Side-chain swaps in a minibinder for pectinesterase inhibitor 12

We start with a helical minibinder of 75 residues, lying against the helices of its target, pectinesterase inhibitor 12 from Brassicaceae.

The target's sequence: MKFLVSLVIFSLFLNGFATAQTLIQDSCKKAFAKDPQLSYDFCVNSLTQDPQSKAATTLESLVLASTKTAAAKITNLKGIVAQDLKDQRYQDIVEDLKLCLGFYNDANDDLTTALANIKSRDYQGANINLSAALDVPGNCEDDFKEAKKTSPITNENSILFKTILIPLAFTNML

The starting design: SEEERFAFFLLRARVSPSRREFLSEGLGIDASDPAALRVDDPAYVRRAFERFLRAYPGARDPGEARRRYRREKLR

Predicted structure:
Amino acid sequence: MKFLVSLVIFSLFLNGFATAQTLIQDSCKKAFAKDPQLSYDFCVNSLTQDPQSKAATTLESLVLASTKTAAAKITNLKGIVAQDLKDQRYQDIVEDLKLCLGFYNDANDDLTTALANIKSRDYQGANINLSAALDVPGNCEDDFKEAKKTSPITNENSILFKTILIPLAFTNML
Amino acid sequence: SEEERFAFFLLRARVSPSRREFLSEGLGIDASDPAALRVDDPAYVRRAFERFLRAYPGARDPGEARRRYRREKLR
Repeated sequence: MKFLVSLVIFSLFLNGFATAQTLIQDSCKKAFAKDPQLSYDFCVNSLTQDPQSKAATTLESLVLASTKTAAAKITNLKGIVAQDLKDQRYQDIVEDLKLCLGFYNDANDDLTTALANIKSRDYQGANINLSAALDVPGNCEDDFKEAKKTSPITNENSILFKTILIPLAFTNML
Repeated sequence: SEEERFAFFLLRARVSPSRREFLSEGLGIDASDPAALRVDDPAYVRRAFERFLRAYPGARDPGEARRRYRREKLR
């Protein structure tokens, strides 16, 4: 009796884990099929590294978790820019760094609203806000290009774009 | 098309206060309320797009114009 109950409980945990892993892989596969700009490998790797995404059992909870991951990357990127603004090596791009910081603040607002949209099942609103946030890393990099300056945060902006694209693509599947 | 990209910018602005700020301060468009942005009215979109072209001549898209606006505001 006790041994059989333990096997059933263990099987339910394994099914839950397998379901969560299948959800990430299936969602990333469907998203890539609709938009090849989304990297399947990046999508799976990013979500499996995040405990909230690994625990997700529904697409909605996966969209919530991946949106929070994007917000955390913006917070980290704002910290990097704040540090760079104090660095004498970047005196000639202070204005460009400040512009990017303003766009990251915009993306914070966009993602905060997207989270609220998802929680209220307003997936159209979430899609629009996530799309607005998706423009931000490109706006920052385009400013450096237009100023003919080298961006010190190109890699971080590239990662941010790929990170925001995940929940955006998933909102089209809800 | 440029007008279609501008229409999409207007749609995003309905949910984005910072984009509405650009429409108001940079283009002189009434953006105090998201509902004032009549994105589903082709005549409204056309008039707003024509104002964009006059306010930011030579801009490739609304993103470039918004970056010019933000840079001027920093100064």

The target offers an acidic face with some nonpolar patches. The binder's first two helices settle around the target's Ile128, Ala132 and Asp135, while its arginine-rich fourth helix runs past Leu99, Phe103 and a spread of carboxylates. Every structure and binding effect here is inferred by computation, and none has been observed. We compare each mutant with the current lead, the best design so far.

1. We begin with L74K, in the binder's fourth helix, where Leu74 rests against the target's Lys98 and Leu99. All told, the L74K variant is predicted to bind far more weakly, and we keep the starting design. The mutant cannot be placed reliably on the target. Probably a nonpolar patch loses its partner, while the new positive charge sits uncomfortably near Lys98.

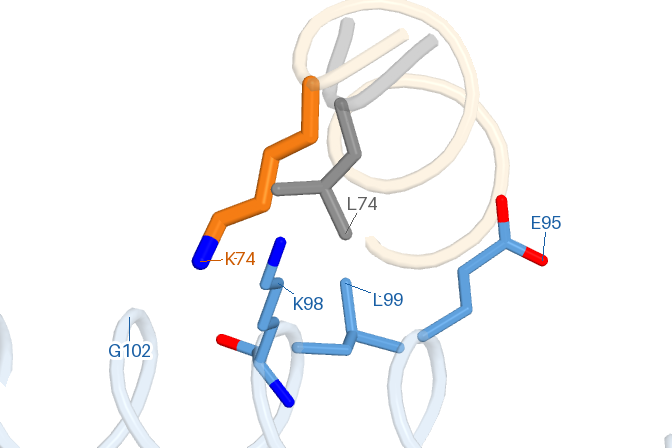
L74K, laid onto the earlier design's pose, near the target's Glu95, Lys98, Leu99 and Gly102, with the old side chain gray, the new one orange and target residues blue. The close-ups each come from a single predicted structure, whose polar contacts are dashed; the description keeps to bonds found in a majority of the models.

2. Next is R19Y, in the second helix. Arg19 forms salt bridges with the target's Asp110 and Asp135, leans on Ala132 and hydrogen-bonds to its backbone. The predicted interface is far better, and R19Y becomes the current lead. Yet Tyr19 only grazes Ala132 and Asp135. Elsewhere in the binder, Arg12 gains a hydrogen bond to the backbone of the target's Ser131, while Ser18, Arg66 and Arg70 each give up some contact. These changes do not explain so large a gain.

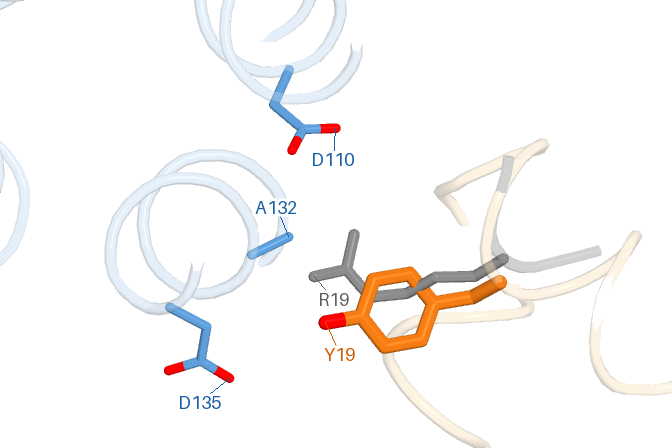
R19Y beside the target's Asp110, Ala132 and Asp135.

3. In the fourth helix, E64Q replaces a glutamate that sits close to the like charge of the target's Glu146. The computed effect on binding is neutral, so the lead stands. Gln64 just brushes Glu146. You might expect removing a repulsion to help, but this one seems to cost little, perhaps because water screens it.

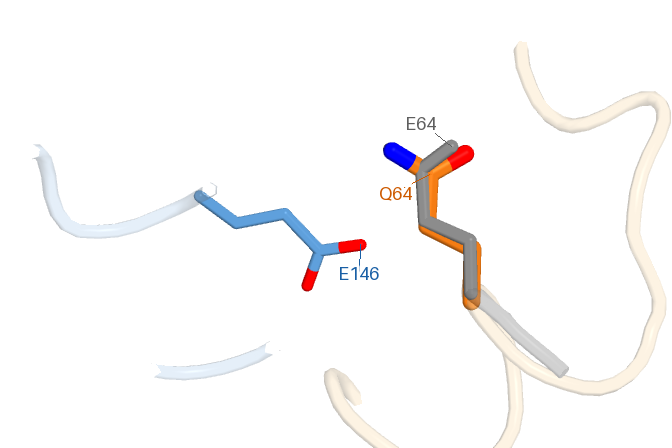
E64Q beside the target's Glu146.

4. R75K changes the binder's last residue, which lies against the target's Glu95 and forms a salt bridge with it. Overall, the variant is expected to bind about as well as the current lead, and we leave the swap behind. Lys75 finds no lasting partner, and the binder's Arg71 stops nestling against Glu95. A salt bridge at a presumably mobile chain end may be worth little.

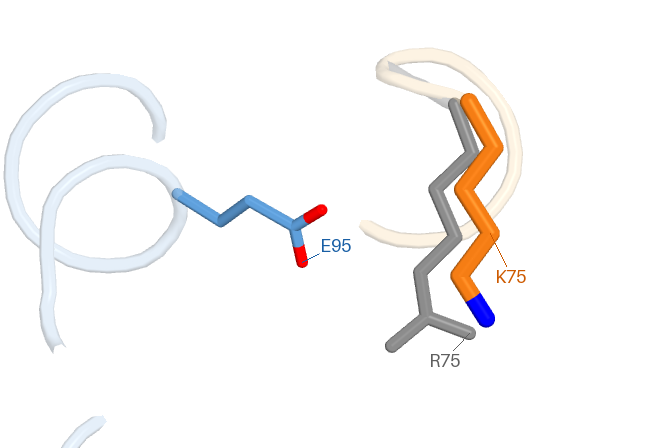
R75K beside the target's Glu95.

5. Now we take Y19R, E64Q and R66H together. The binder's Tyr19 skims the target's Ala132 and Asp135, Glu64 sits near Glu146, and Arg66, in the fourth helix, pairs with Asp106. The modelled interface is better than that of the current lead, and all three swaps go forward. Arg19 recovers its hold on Ala132 and Asp135, Gln64 rests against Glu146, and His66 lightly touches Phe103. The binder's Ser18 regains a hydrogen bond to Asp106, though Arg71 lies less snugly against Glu95. We cannot credit any one swap, and E64Q alone was neutral. Notice that the arginine we removed earlier is back, so the value of position 19 may depend on the rest of the binder.

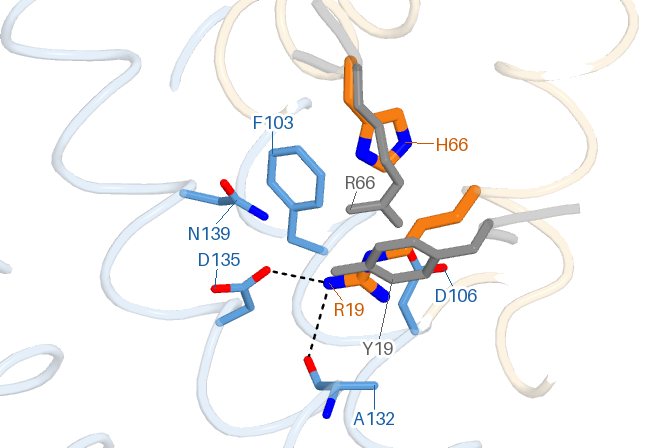
Y19R and R66H among the target's Phe103, Asp106, Ala132, Asp135 and Asn139.

6. V15T takes us to the first helix, where Val15 fits against the target's Ile128 and Asn129. The predicted effect on binding is strongly detrimental, and valine stays. Thr15 hydrogen-bonds to Asn129 and meets Thr113, but leaves Ile128. The binder's Arg19 trades its Asp135 salt bridge for one with Asp110 and stops leaning on Ala132, while Arg70 picks up Leu99 and the backbone of Gly102. Threonine is about valine's size, so the likely problem is a hydroxyl where the target prefers a methyl group.

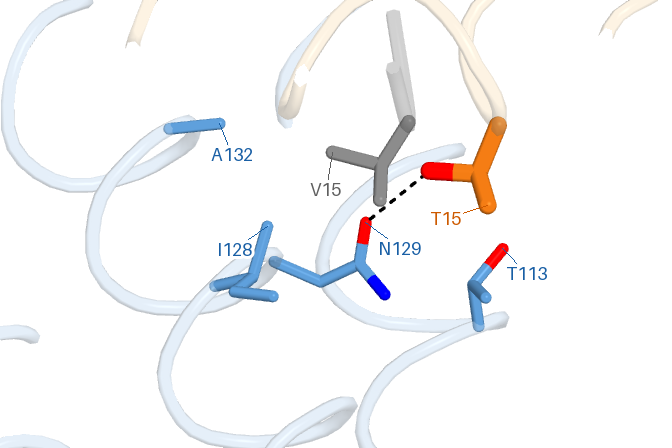
V15T near the target's Thr113, Ile128, Asn129 and Ala132.

7. With R70K we return to the fourth helix. Arg70 lies on the target's Phe103 and makes a salt bridge with Asp106. On balance, the variant is predicted to bind much more weakly, and the lead is unchanged. Lys70 keeps both partners and even adds Leu99, so the contacts alone give no explanation. Arginine's flat guanidinium group may suit an aromatic ring and a carboxylate better than lysine's compact amine does.

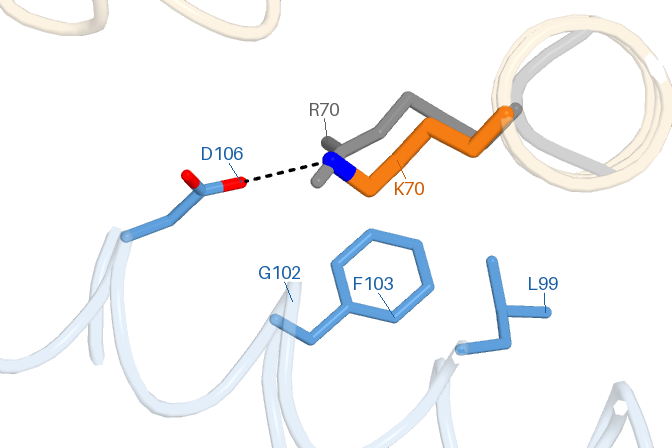
R70K near the target's Leu99, Gly102, Phe103 and Asp106.

8. One turn back along that helix comes R67Y. Arg67 sits among the target's Phe103, Asn139, Asp142 and Asp143, with a hydrogen bond to Asn139 and salt bridges to Asp142 and Glu146. The computed interface is far worse than the current lead's, so we keep arginine. No dependable binding arrangement emerges for the mutant. A rigid, uncharged ring presumably cannot satisfy this cluster of carboxylates.

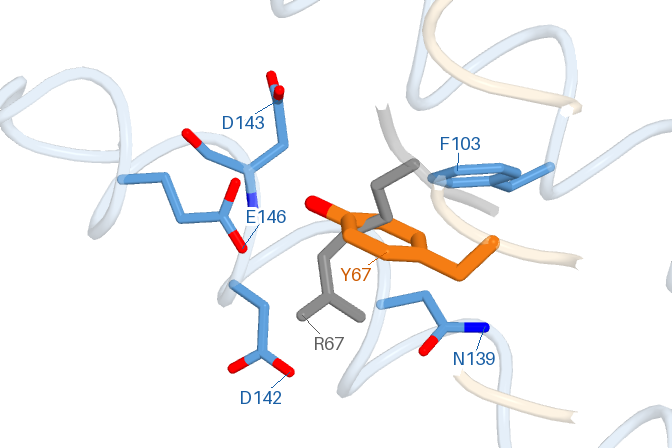
R67Y among the target's Phe103, Asn139, Asp142, Asp143 and Glu146.

9. L74A shortens the binder's leucine that covers the target's Lys98 and Leu99. The expected effect on binding is unfavorable, and Leu74 remains. Ala74 makes no sustained contact with the target. Taken with the heavier penalty for lysine, this suggests that the position needs a side chain both nonpolar and long enough to reach.

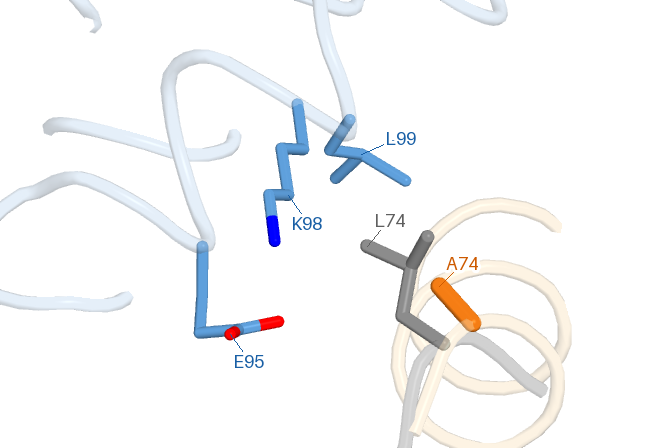
L74A near the target's Glu95, Lys98 and Leu99.

10. This mutant combines V15I, H66F and R70E. In the current lead, Val15 meets the target's Ile128 and Asn129, His66 grazes Phe103, and Arg70 engages Phe103 and Asp106. Taken together, the swaps are predicted to weaken binding greatly, and none is kept. The mutant's position on the target is uncertain. A glutamate facing Asp106 is a plausible culprit, but we cannot separate its effect from those of the isoleucine and phenylalanine.

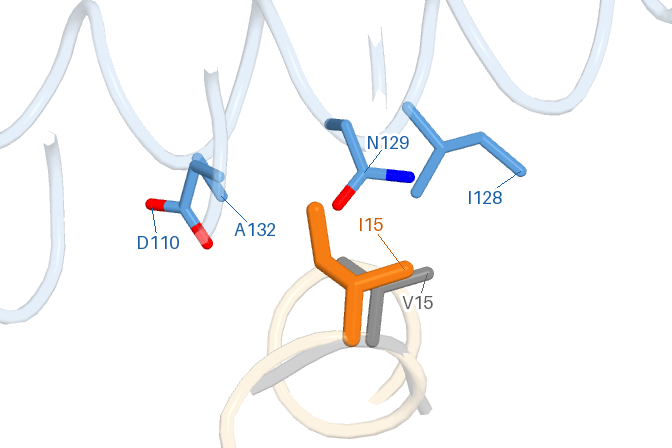
V15I, laid onto the earlier design's pose, near the target's Asp110, Ile128, Asn129 and Ala132.

11. Back at the binder's tail, R75Q replaces the arginine paired with the target's Glu95. The predicted interface is roughly equal to that of the current lead, which we retain. Gln75 makes only glancing contact with Glu95. Since lysine and glutamine are both tolerated, the terminal salt bridge appears dispensable.

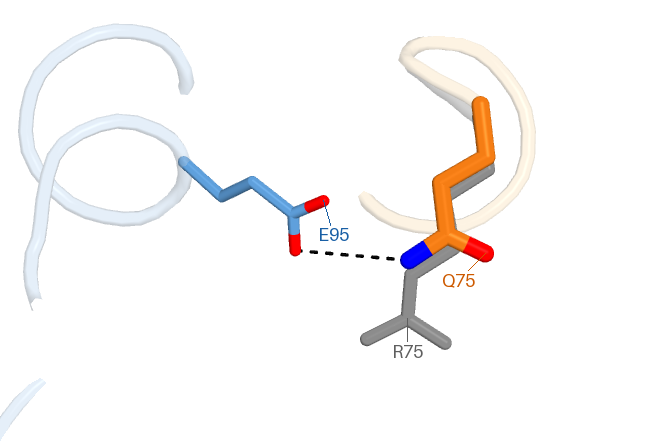
R75Q beside the target's Glu95.

12. R70P puts proline in place of the fourth-helix arginine that spans the target's Phe103 and Asp106. The modelled effect on binding is severely detrimental, so Arg70 stays. We get no trustworthy placement of this mutant. Proline has neither the charge nor the reach of arginine, and, lacking a backbone amide hydrogen, it may also distort the helix.

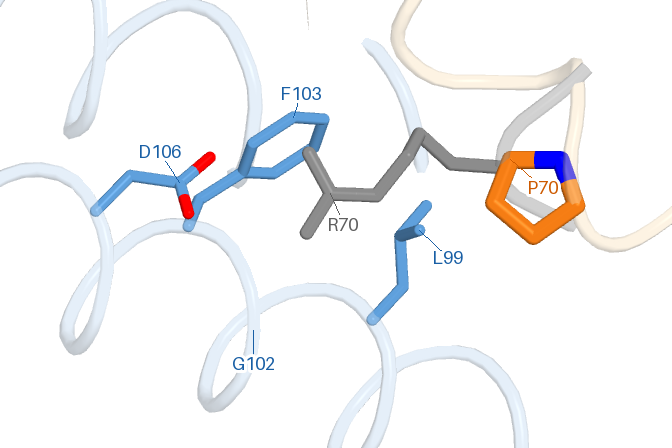
R70P, laid onto the earlier design's pose, near the target's Leu99, Gly102, Phe103 and Asp106.

13. In the first helix, F8L changes a phenylalanine that has no persistent contact with the target. All told, the F8L variant is predicted to bind more strongly, and it becomes the current lead. Leu8 just reaches the target's Ser131, and the binder's Arg12 now rests against that serine too. Perhaps the smaller side chain lets its neighbor settle, although such light contacts make this a tentative explanation.

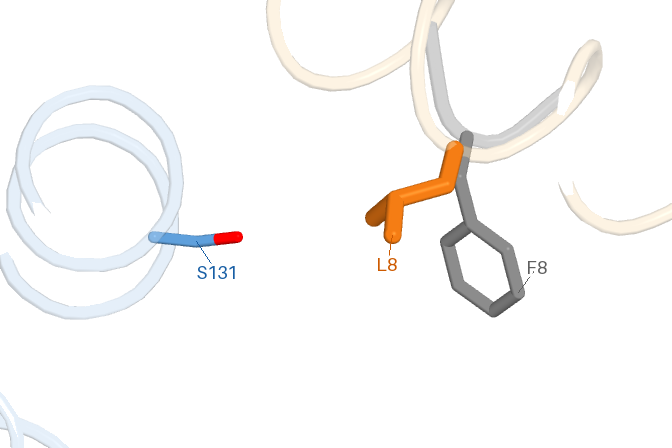
F8L beside the target's Ser131.

14. We meet R70K again, now with Leu8 in place and Arg70 still engaging the target's Phe103 and Asp106. The computed interface is worse than the current lead's, and the swap is dropped. As before, Lys70 touches Leu99 and Phe103 and pairs with Asp106. The penalty is smaller this time, but its recurrence suggests that arginine's shape matters as well as its charge.

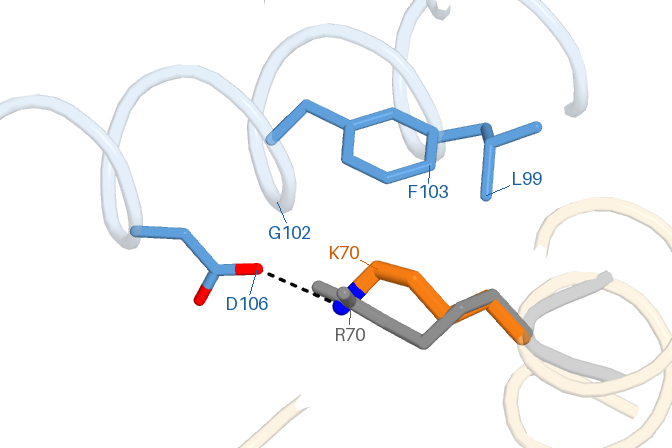
R70K near the target's Leu99, Gly102, Phe103 and Asp106.

15. R12H lies in the first helix. Arg12 hydrogen-bonds to the side chain and backbone of the target's Ser131, lies along Ser131, Ala132 and Asp135, and forms a salt bridge with Asp135. The predicted effect on binding is neutral, and we stay with arginine. His12 still hydrogen-bonds to Ser131 and touches it and Ala132, but loses Asp135 and the backbone bond. Elsewhere, the binder's Arg60 pairs with Glu146, Arg75 settles against Glu95, and Arg19 eases off Ala132. The retained contacts may be enough, or the distant gains may compensate.

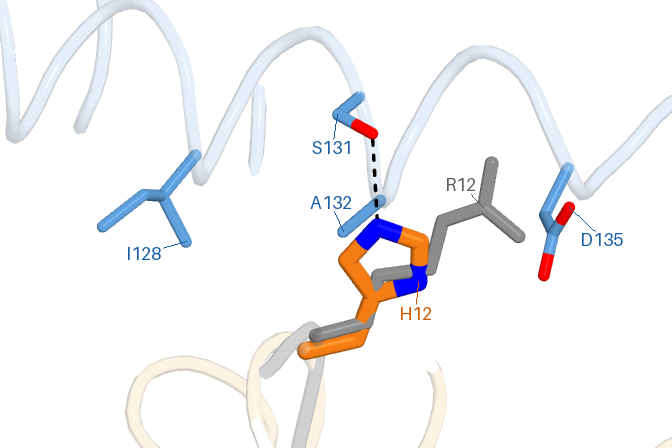
R12H near the target's Ile128, Ser131, Ala132 and Asp135.

16. R71S, in the fourth helix, replaces an arginine that forms salt bridges with the target's Glu95, Asp96 and Asp143. Overall, the variant is expected to bind far more weakly, and the lead holds. The mutant has no well-defined position on the target. Serine is short and uncharged, so it probably leaves this acidic cluster without a partner.

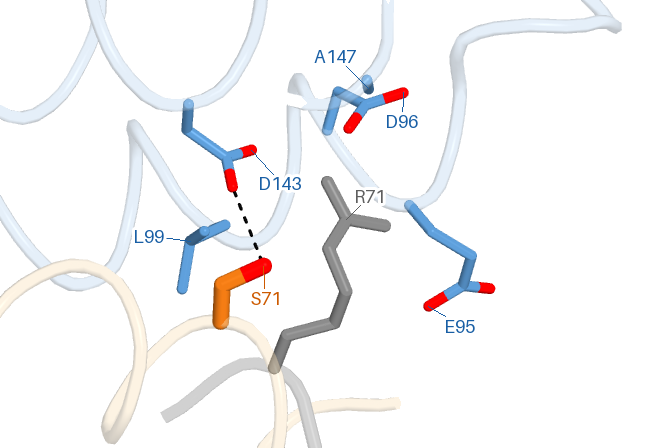
R71S near the target's Glu95, Asp96, Leu99, Asp143 and Ala147.

The best design overall is the one from mutant 13, carrying F8L, E64Q and R66H. Its interface is modelled with confidence, and it is predicted to bind far better than the starting design.

Its sequence: SEEERFALFLLRARVSPSRREFLSEGLGIDASDPAALRVDDPAYVRRAFERFLRAYPGARDPGQAHRRYRREKLR

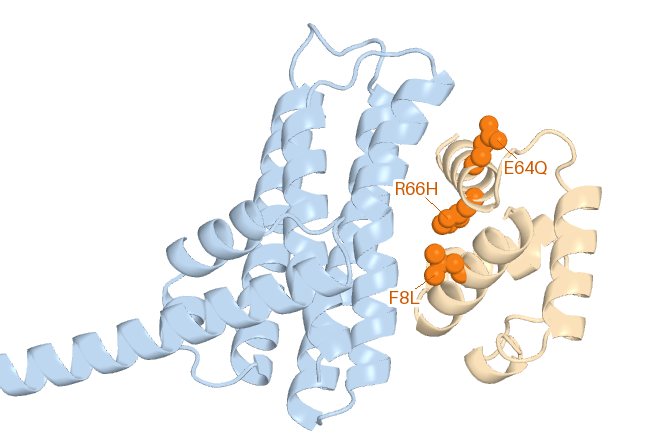
The whole final complex, with the target pale blue, the binder pale orange and the side chains that differ from the start as orange spheres.

So what does this target want? The predictions favor arginines at binder positions 67, 70 and 71: Arg67 in the cluster around the target's Asp142, Arg70 across Phe103 and Asp106, and Arg71 among Glu95, Asp96 and Asp143. They also favor nonpolar support on either side, with the binder's Val15 against the target's Ile128 and its Leu74 against Lys98 and Leu99.

There is more freedom elsewhere in the binder. Position 12 accepts histidine, 75 accepts lysine or glutamine, and 64 accepts glutamate or glutamine. Leucine is preferred to phenylalanine at 8. Arg19 and His66 belong to the best combination, but their separate contributions to it are unresolved.

The predictions argue against a polar side chain at 15, a charged or very short one at 74, and the loss of any central arginine, even to lysine at 70. Here, keeping a charge or adding a hydrogen bond does not guarantee better predicted binding, because the side chain apparently must also fit the surface beneath it.